The target was a DinB family protein.

Target sequence: MNIELNQVVDDWRYLRNNTKAFINELTDEELNRKMPRPGIDTFMKHFEEMCDVEQAYLDACISGFMEFDCVKENDEYDGSSTKADILSKMQIQDDRIDDIISQYAENKVVWDEDDVKTICSQLRNLCMHETLHIGQLIAFSYTMGISIPEYVVEGWALS

Starting minibinder sequence: HEERARELMAFLEQLVARAAQLKDPEKAELAQMYKDRFLQLYSELQNSSGESEAAIQARLDALSRQADKFHRYVEKRLKEQAENS

Predicted starting complex, target first:
């Protein structure tokens, strides 16, 4: 049993719980309210992109190559998904993680000739991506006057 | 289609052989990974149709570009090793 690999999976699940708290607690109006940024400019568009990126990272754990063909350009996400759609997509991908660490723990993921990641490093990089989005969701919640889920407030010692 | 696949396969076989001459196990493994990925994608291409075919071809094109960049690195290092020996 790889302790470091189990720890990064625990980190991923914690981060995904933050994301799900936002999905569950934001109203439909709040999910679709425009943020002052280009591209993924609503909460829902962030969640749509985050699902695609997770799929790309996990697919790469199996194939051995990092490929972004399932990820759209930022300005191509339309935010038309429902909460149920997003939560279902997240569950499908999150359910693959146990099989990946069981069957593919020793795989490598080629990003470039100078950048070949272990599965642990791949998942850590995915955690970094999820954290980057969570930070944006928190900041936009403050500026837009949207309440931040209590789970997120407590986890990050926010005000 | 088939002609380009044969050319890419021949190139990848050459890449594996040249990377082995570096005496660098990590680079030898990487060269083999490029070849193995090509074989997997080509097998998938032969069993695909429509939209799937286009996606697999895009992945093969990306693989070719990455492998070409790595080949230039391998050749540069082999030249440097020859000059230093």
């Amino acid at each position: 049993m790889n302790i470091e690999l189990n720890q990064v999976v625990d980190d991923w699940r914690y981060l995904r719980n933050n994301t799900k708290a936002f999905i569950n607690e934001l109203t439909d109006e709040e999910l679709n309210r425009k943020m002052p940024r280009p591209g993924i400019d609503t909460f829902m568009k962030h969640f749509e992109e985050m699902c695609d990126v997770e799929q790309a990272y996990l697919d790469a754990c199996i194939s051995g190559f990092m490929e972004f063909d399932c990820v759209k350009e930022n300005d191509e996400y339309d935010g038309s998904s429902t909460k149920a759609d997003i939560l279902s997509k997240m569950q499908i991908q999150d359910d693959r993680i146990d099989d990946i660490i069981s069957q593919y723990a020793e795989n490598k993921v080629v990003w470039d000739e100078d950048d070949v990641k272990t599965i642990c490093s791949q998942l850590r990089n995915l955690c970094m991506h999820e954290t980057l989005h969570i930070g944006q969701l928190i900041a936009f919640s403050y500026t837009m006057g949207i309440s931040i889920p209590e789970y997120v407030v407590e986890g990050w010692a926010l005000s | 289609h088939e002609e380009r696949a044969r050319e890419l396969m021949a190139f990848l076989e050459q890449l594996v052989a040249r990377a082995a001459q570096l005496k660098d196990p990590e680079k030898a493994e990487l060269a083999q990974m490029y070849k193995d990925r090509f074989l997997q994608l080509y097998s998938e291409l032969q069993n695909s149709s429509g939209e799937s075919e286009a996606a697999i071809q895009a992945r093969l094109d990306a693989l070719s570009r990455q492998a070409d960049k790595f080949h230039r690195y391998v050749e540069k290092r082999l030249k440097e090793q020859a000059e230093n020996s």

All structures and changes in binding described here were computed by a model that evaluates predicted interfaces, and none was measured.

## Variant 1: R37E

The sequence containing R37E was predicted to bind the target far more loosely than the starting design. In the binder's second helix, R37 had rested against the target's F65 and formed a salt bridge with its E67. With glutamate, the model could not place the binder reliably. Reversing the charge presumably turned attraction to E67 into repulsion.

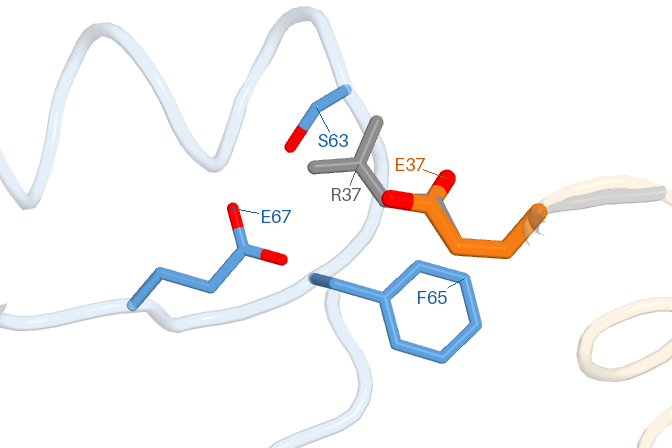
R37E overlaid on the earlier pose near target S63, F65 and E67, with the old side chain in gray, the new one in orange and target residues in blue. Here and below, any dashes link polar atoms that lie close in one sampled model; the text follows the consensus of the predictions, so the two can differ.

## Variant 2: L30R

Judged against the starting design, L30R conferred greatly diminished predicted binding. L30, also in helix 2, had lain against the target's V110 and E113, and no dependable arrangement emerged without it. Although arginine might have paired with E113, a long, charged side chain was probably a poor replacement for leucine's nonpolar contact with V110.

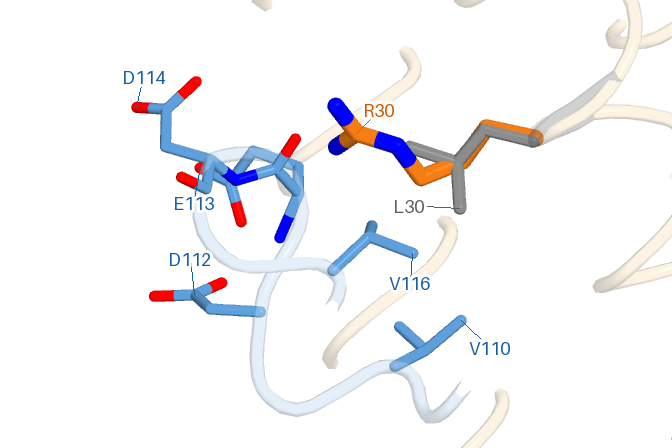
L30R overlaid on the earlier pose, with target V110, D112, E113, D114 and V116.

## Variant 3: K69R

There was reason to expect that K69R would strengthen binding, and it was carried forward. In helix 3, lysine had formed salt bridges with the target's D112 and E113 while lying along E113. Arginine did the same, so the contacts alone did not explain the gain. Its broad guanidinium group may have offered better hydrogen-bonding geometry to this acidic loop.

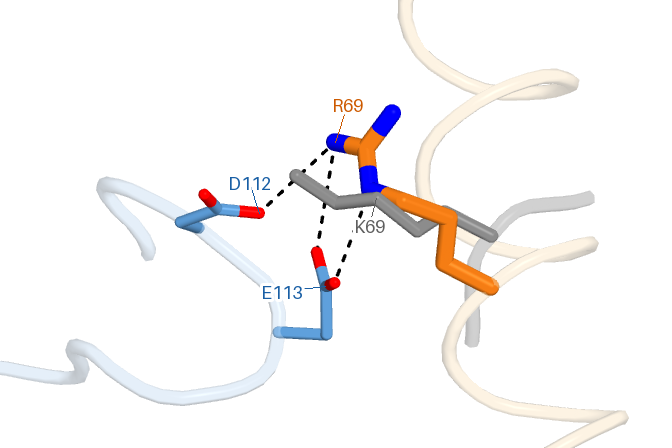
K69R beside target D112 and E113.

## Variant 4: R37K

The sequence containing R37K was predicted to bind far more loosely than the best design so far. Lysine preserved the positive charge, yet the model found no trustworthy placement for the binder. Charge alone therefore seemed insufficient: arginine's reach and flat end may have been needed to engage the target's F65 and E67 together.

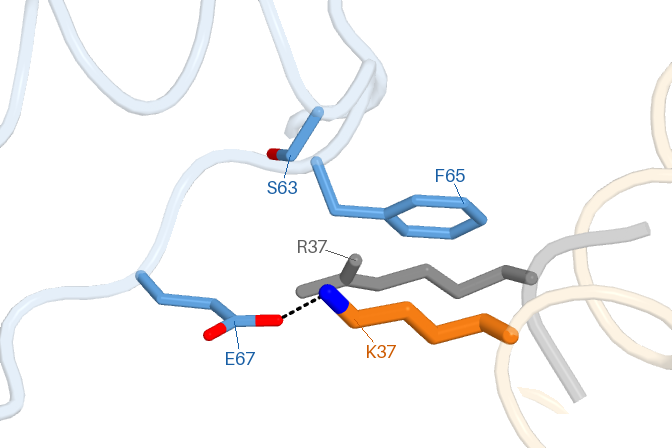
R37K with target S63, F65 and E67.

## Variant 5: Q66E

Relative to the best design so far, Q66E diminished modelled binding. The binder's Q66, in helix 3, had only grazed the target's V110, W111, D112 and E113, whereas glutamate made just a glancing contact with F65. The substitution removed a hydrogen-bond donor and put a negative charge near an acidic loop, either of which could have been unfavorable.

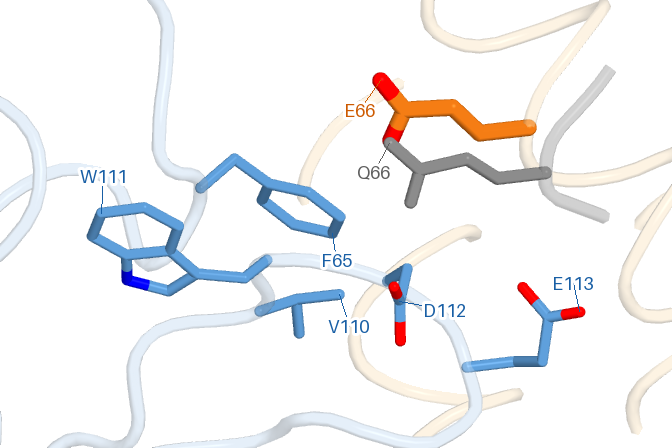
Q66E with target F65, V110, W111, D112 and E113.

## Variant 6: R59Q

R59Q was expected to make binding much weaker. From helix 3, R59 had lain against the target's E67 and formed salt bridges with both E67 and D69. Shorter and neutral, glutamine could supply no such charge pairing, which may explain why the position of the binder became uncertain.

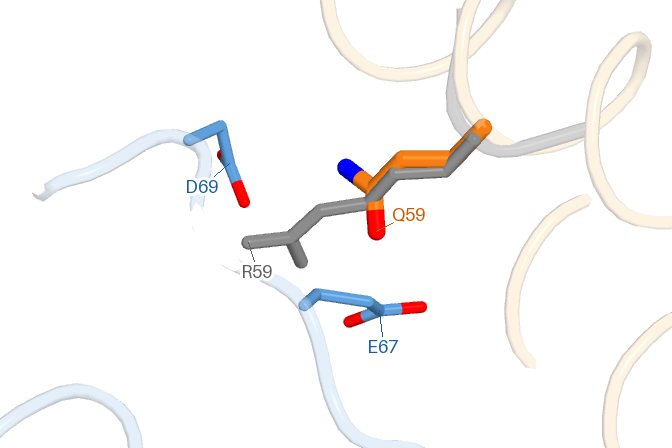
R59Q overlaid on the earlier pose, with target E67 and D69.

## Variant 7: Y34K

The sequence containing Y34K bound far more loosely in the prediction. The ring of Y34, in helix 2, had leaned on the target's F65, and the lysine variant yielded no reliable complex. A flexible, charged chain probably could not replace the broad aromatic surface against this phenylalanine.

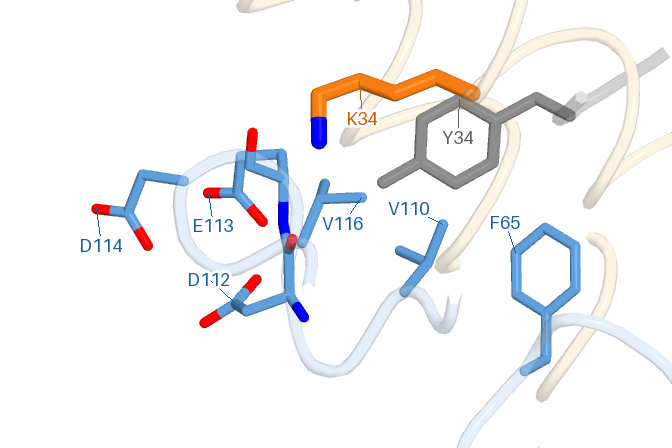
Y34K overlaid on the earlier pose, with target F65, V110, D112, E113, D114 and V116.

## Variant 8: Q66R

Judged against the best design so far, Q66R conferred diminished predicted binding. Where glutamine had only brushed the target, arginine formed hydrogen bonds to the backbone of the target's M66 and V110. However, the binder's R59 no longer lay against E67, nor its R69 against E113. Accommodating the larger side chain apparently cost more at neighboring positions than the new bonds returned.

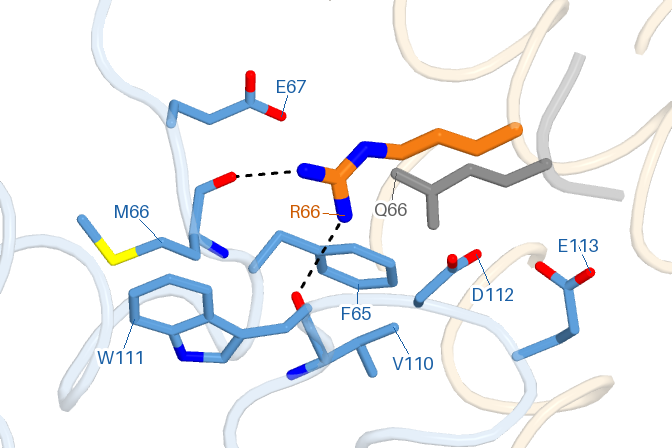
Q66R with target F65, M66, E67, V110, W111, D112 and E113.

## Variant 9: F70M

There was reason to expect weaker binding from F70M. In helix 3, F70 had rested against the target's E113, which methionine scarcely reached. The binder's K27 gained a hydrogen bond to the E113 backbone, but this evidently did not compensate. A rigid ring may have covered the glutamate's aliphatic portion better than a flexible chain.

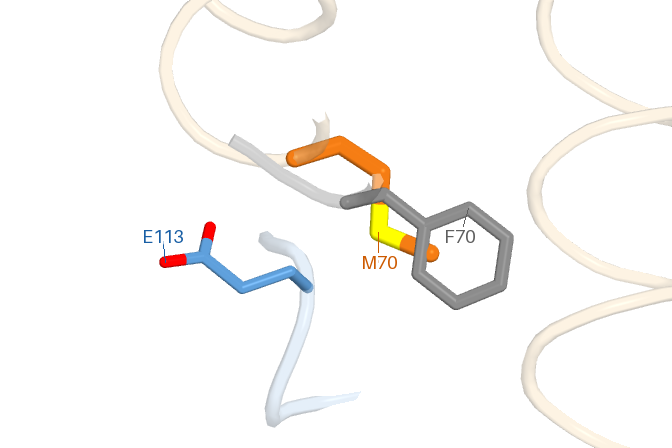
F70M beside target E113.

## Variant 10: A62K

The sequence containing A62K was predicted to bind far more tightly, and it became the best design so far, retaining K69R. Alanine at this helix 3 position had made no persistent contact. Lysine reached the target, forming a hydrogen bond to the backbone of M66 and a salt bridge with E67.

Elsewhere on the binder, Y34 gained a hydrogen bond to the E113 backbone, while R59 lost its salt bridge with E67 and L63 its contact with F65. Lysine thus appeared to take over from R59 at E67 while adding a backbone anchor, a likely source of the gain.

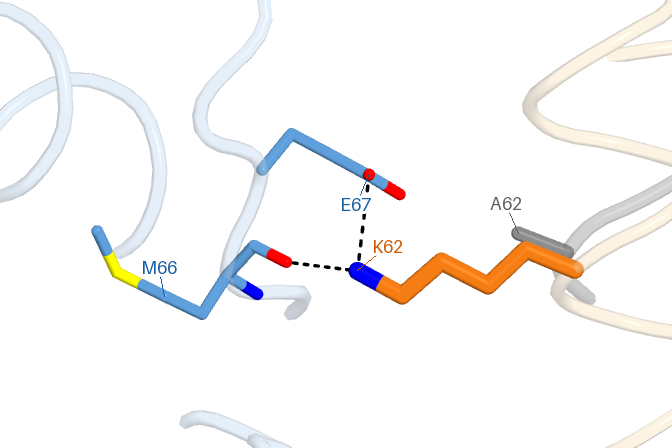
A62K with target M66 and E67.

## Variant 11: M33F

Compared with the design now carrying A62K, M33F greatly diminished predicted binding. M33, in helix 2, had nestled against the target's F65, K108 and V110, but with phenylalanine the model settled on no credible arrangement. Both residues are hydrophobic, so shape was the likelier problem: methionine can bend into a space that excludes a rigid ring.

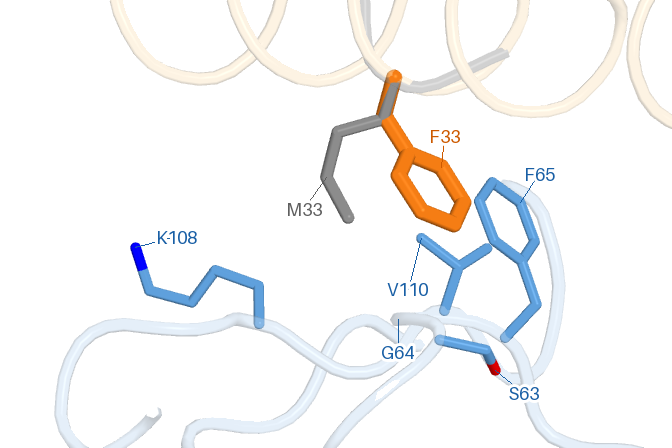
M33F overlaid on the earlier pose, with target S63, G64, F65, K108 and V110.

## Variant 12: Q66H

Q66H was expected to make binding much weaker. In the best design so far, the binder's Q66 had formed a hydrogen bond to the target's W111 backbone and lain against D112. Histidine instead met F65 and E67, forming a hydrogen bond to the latter, and the binder shifted.

Its K27 gained a salt bridge with the target's D114, and its K62 met S63 and F65, but L30 left V110 and E113, and M33 left F65. The loss of these helix 2 contacts probably outweighed the additions. Together with Q66E and Q66R, this suggested that a slim, neutral amide suited the position best.

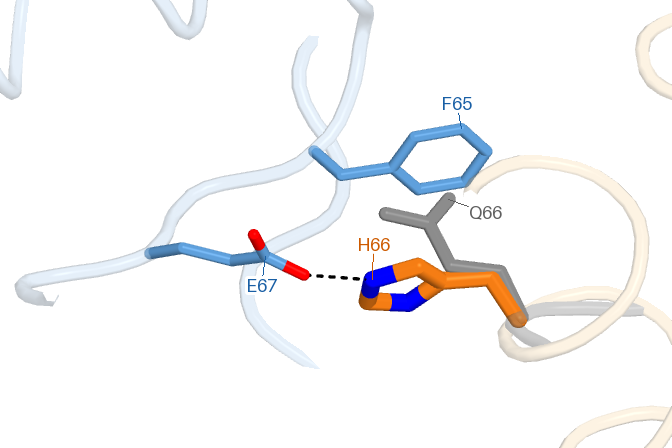
Q66H with target F65 and E67, the earlier binder overlaid on the new pose.

## Variant 13: H1G

The sequence containing H1G was predicted to bind about as tightly as the best design so far, and the substitution was not kept. Neither histidine nor glycine at the binder's N terminus made lasting contact with the target, consistent with a position outside the interface.

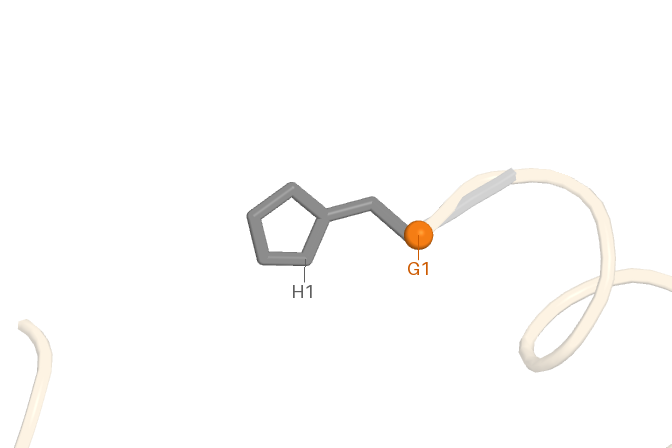
H1G, with no target residue near enough to be drawn.

## Variant 14: Q46M

Judged against the best design so far, Q46M conferred essentially no change in modelled binding and was not retained. This helix 2 position stayed clear of the target with either side chain, so the added hydrophobicity had no evident partner.

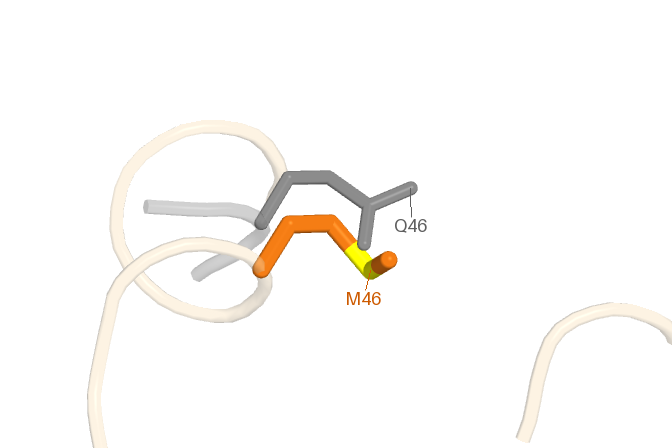
Q46M, with no target residue within drawing distance.

## Variant 15: K23V

There was reason to expect that K23V would weaken binding. Neither residue at this binder loop position touched the target consistently. Nevertheless, the binder's Y34 lost contact with V110 and its Q66 with D112, while L63 regained contact with F65. The effect was presumably indirect, perhaps through loop conformation or lost positive charge, but the contacts did not establish a cause.

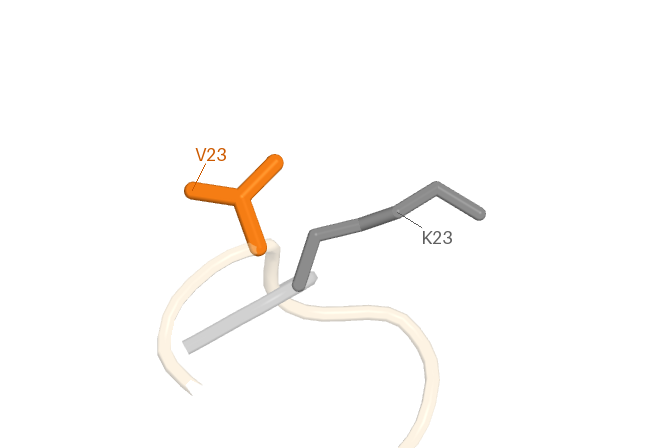
K23V, with no target residue close enough to appear.

## Variant 16: E29Y

The sequence containing E29Y was computed to bind more loosely. In helix 2, glutamate had only skimmed the target's K108, whereas tyrosine settled against it, and the binder's R69 formed a salt bridge with D112 that the best design so far lacked. Yet Y34 again parted from V110, and Q66 from D112. A gain at the edge may have disturbed the more central fit.

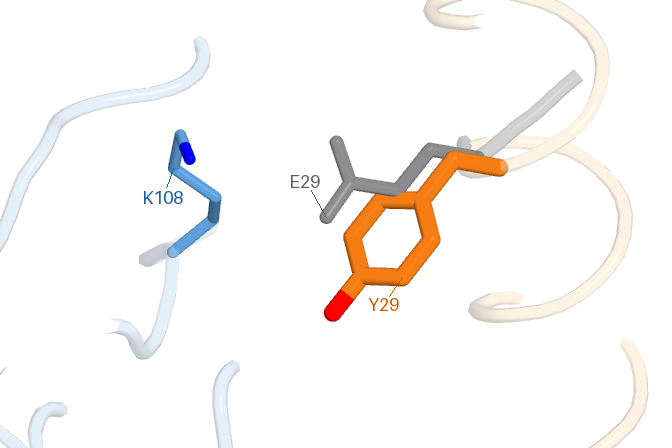
E29Y beside target K108.

## Variant 17: R37L

Relative to the best design so far, R37L greatly diminished predicted binding, leaving the binder without a well-defined placement. Leucine might have preserved nonpolar contact with the target's F65, but could not form arginine's salt bridge with E67. With the glutamate and lysine variants, this pointed to a need for both the charge and the shape of arginine.

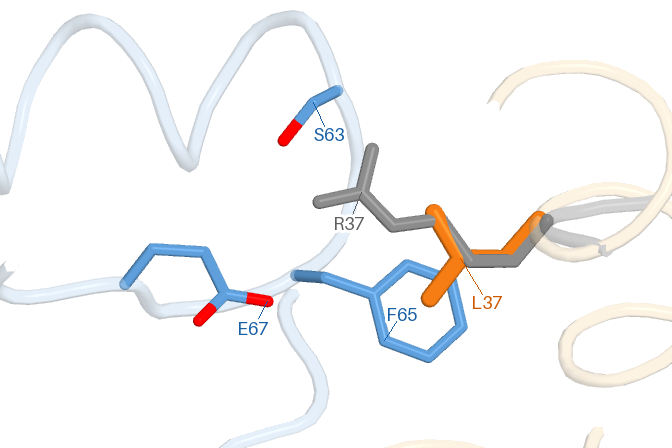
R37L overlaid on the earlier pose, with target S63, F65 and E67.

## Variant 18: F70N

F70N was expected to make binding much weaker. Asparagine retained only a faint contact with the target's E113, against which phenylalanine had rested, and the binder's Q66 lost its contact with D112. As with methionine, the missing ring surface was a plausible cause, here perhaps compounded by the smaller, polar side chain.

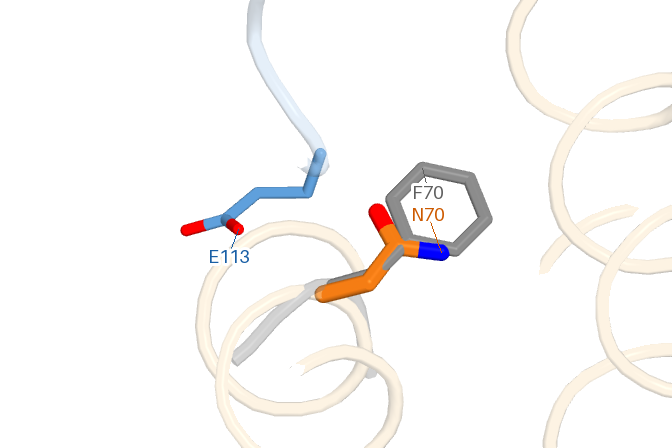
F70N beside target E113.

## The final design

The best design overall was variant 10, which carried K69R and A62K. It was predicted to bind far more tightly than the starting design, with a confidently modelled interface.

Final sequence: HEERARELMAFLEQLVARAAQLKDPEKAELAQMYKDRFLQLYSELQNSSGESEAAIQARLDKLSRQADRFHRYVEKRLKEQAENS

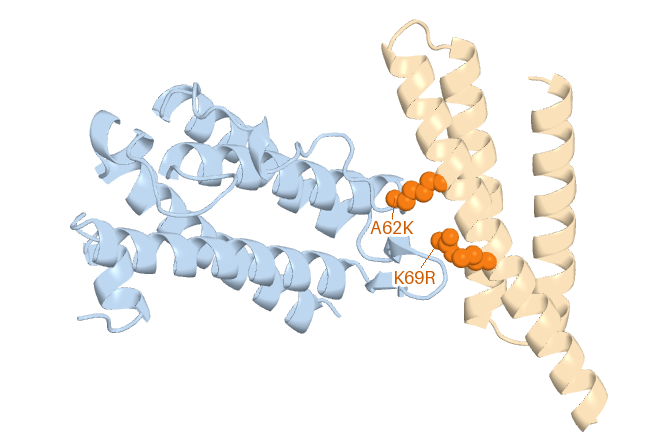
The final complex, with the target in pale blue, the binder in pale orange and the side chains that differ from the start as orange spheres.

The predictions favored a binder that covered the target's F65 and V110 with closely fitted side chains from helix 2: leucine at 30, flexible methionine at 33 and aromatic tyrosine at 34, which also bonded to the E113 backbone. Around this patch, they favored positive charges facing the target's acidic residues, with arginine at 37 and lysine at 62 for E67, arginine at 59 for D69, and arginine at 69 for E113. In helix 3, neutral glutamine at 66 suited the W111 backbone and D112, and phenylalanine at 70 provided a ring against E113.

The predictions argued against charged residues at binder positions 30 and 34, a rigid ring at 33, loss of the charge at 59, and every replacement tried at 37, 66 and 70, including lysine for arginine at 37. They also disfavored valine at 23 and tyrosine at 29, while the substitutions at 1 and 46 mattered little. The largest predicted gain came from extending an unused position toward the target's backbone and an acidic side chain while the helix 2 contacts stayed in place.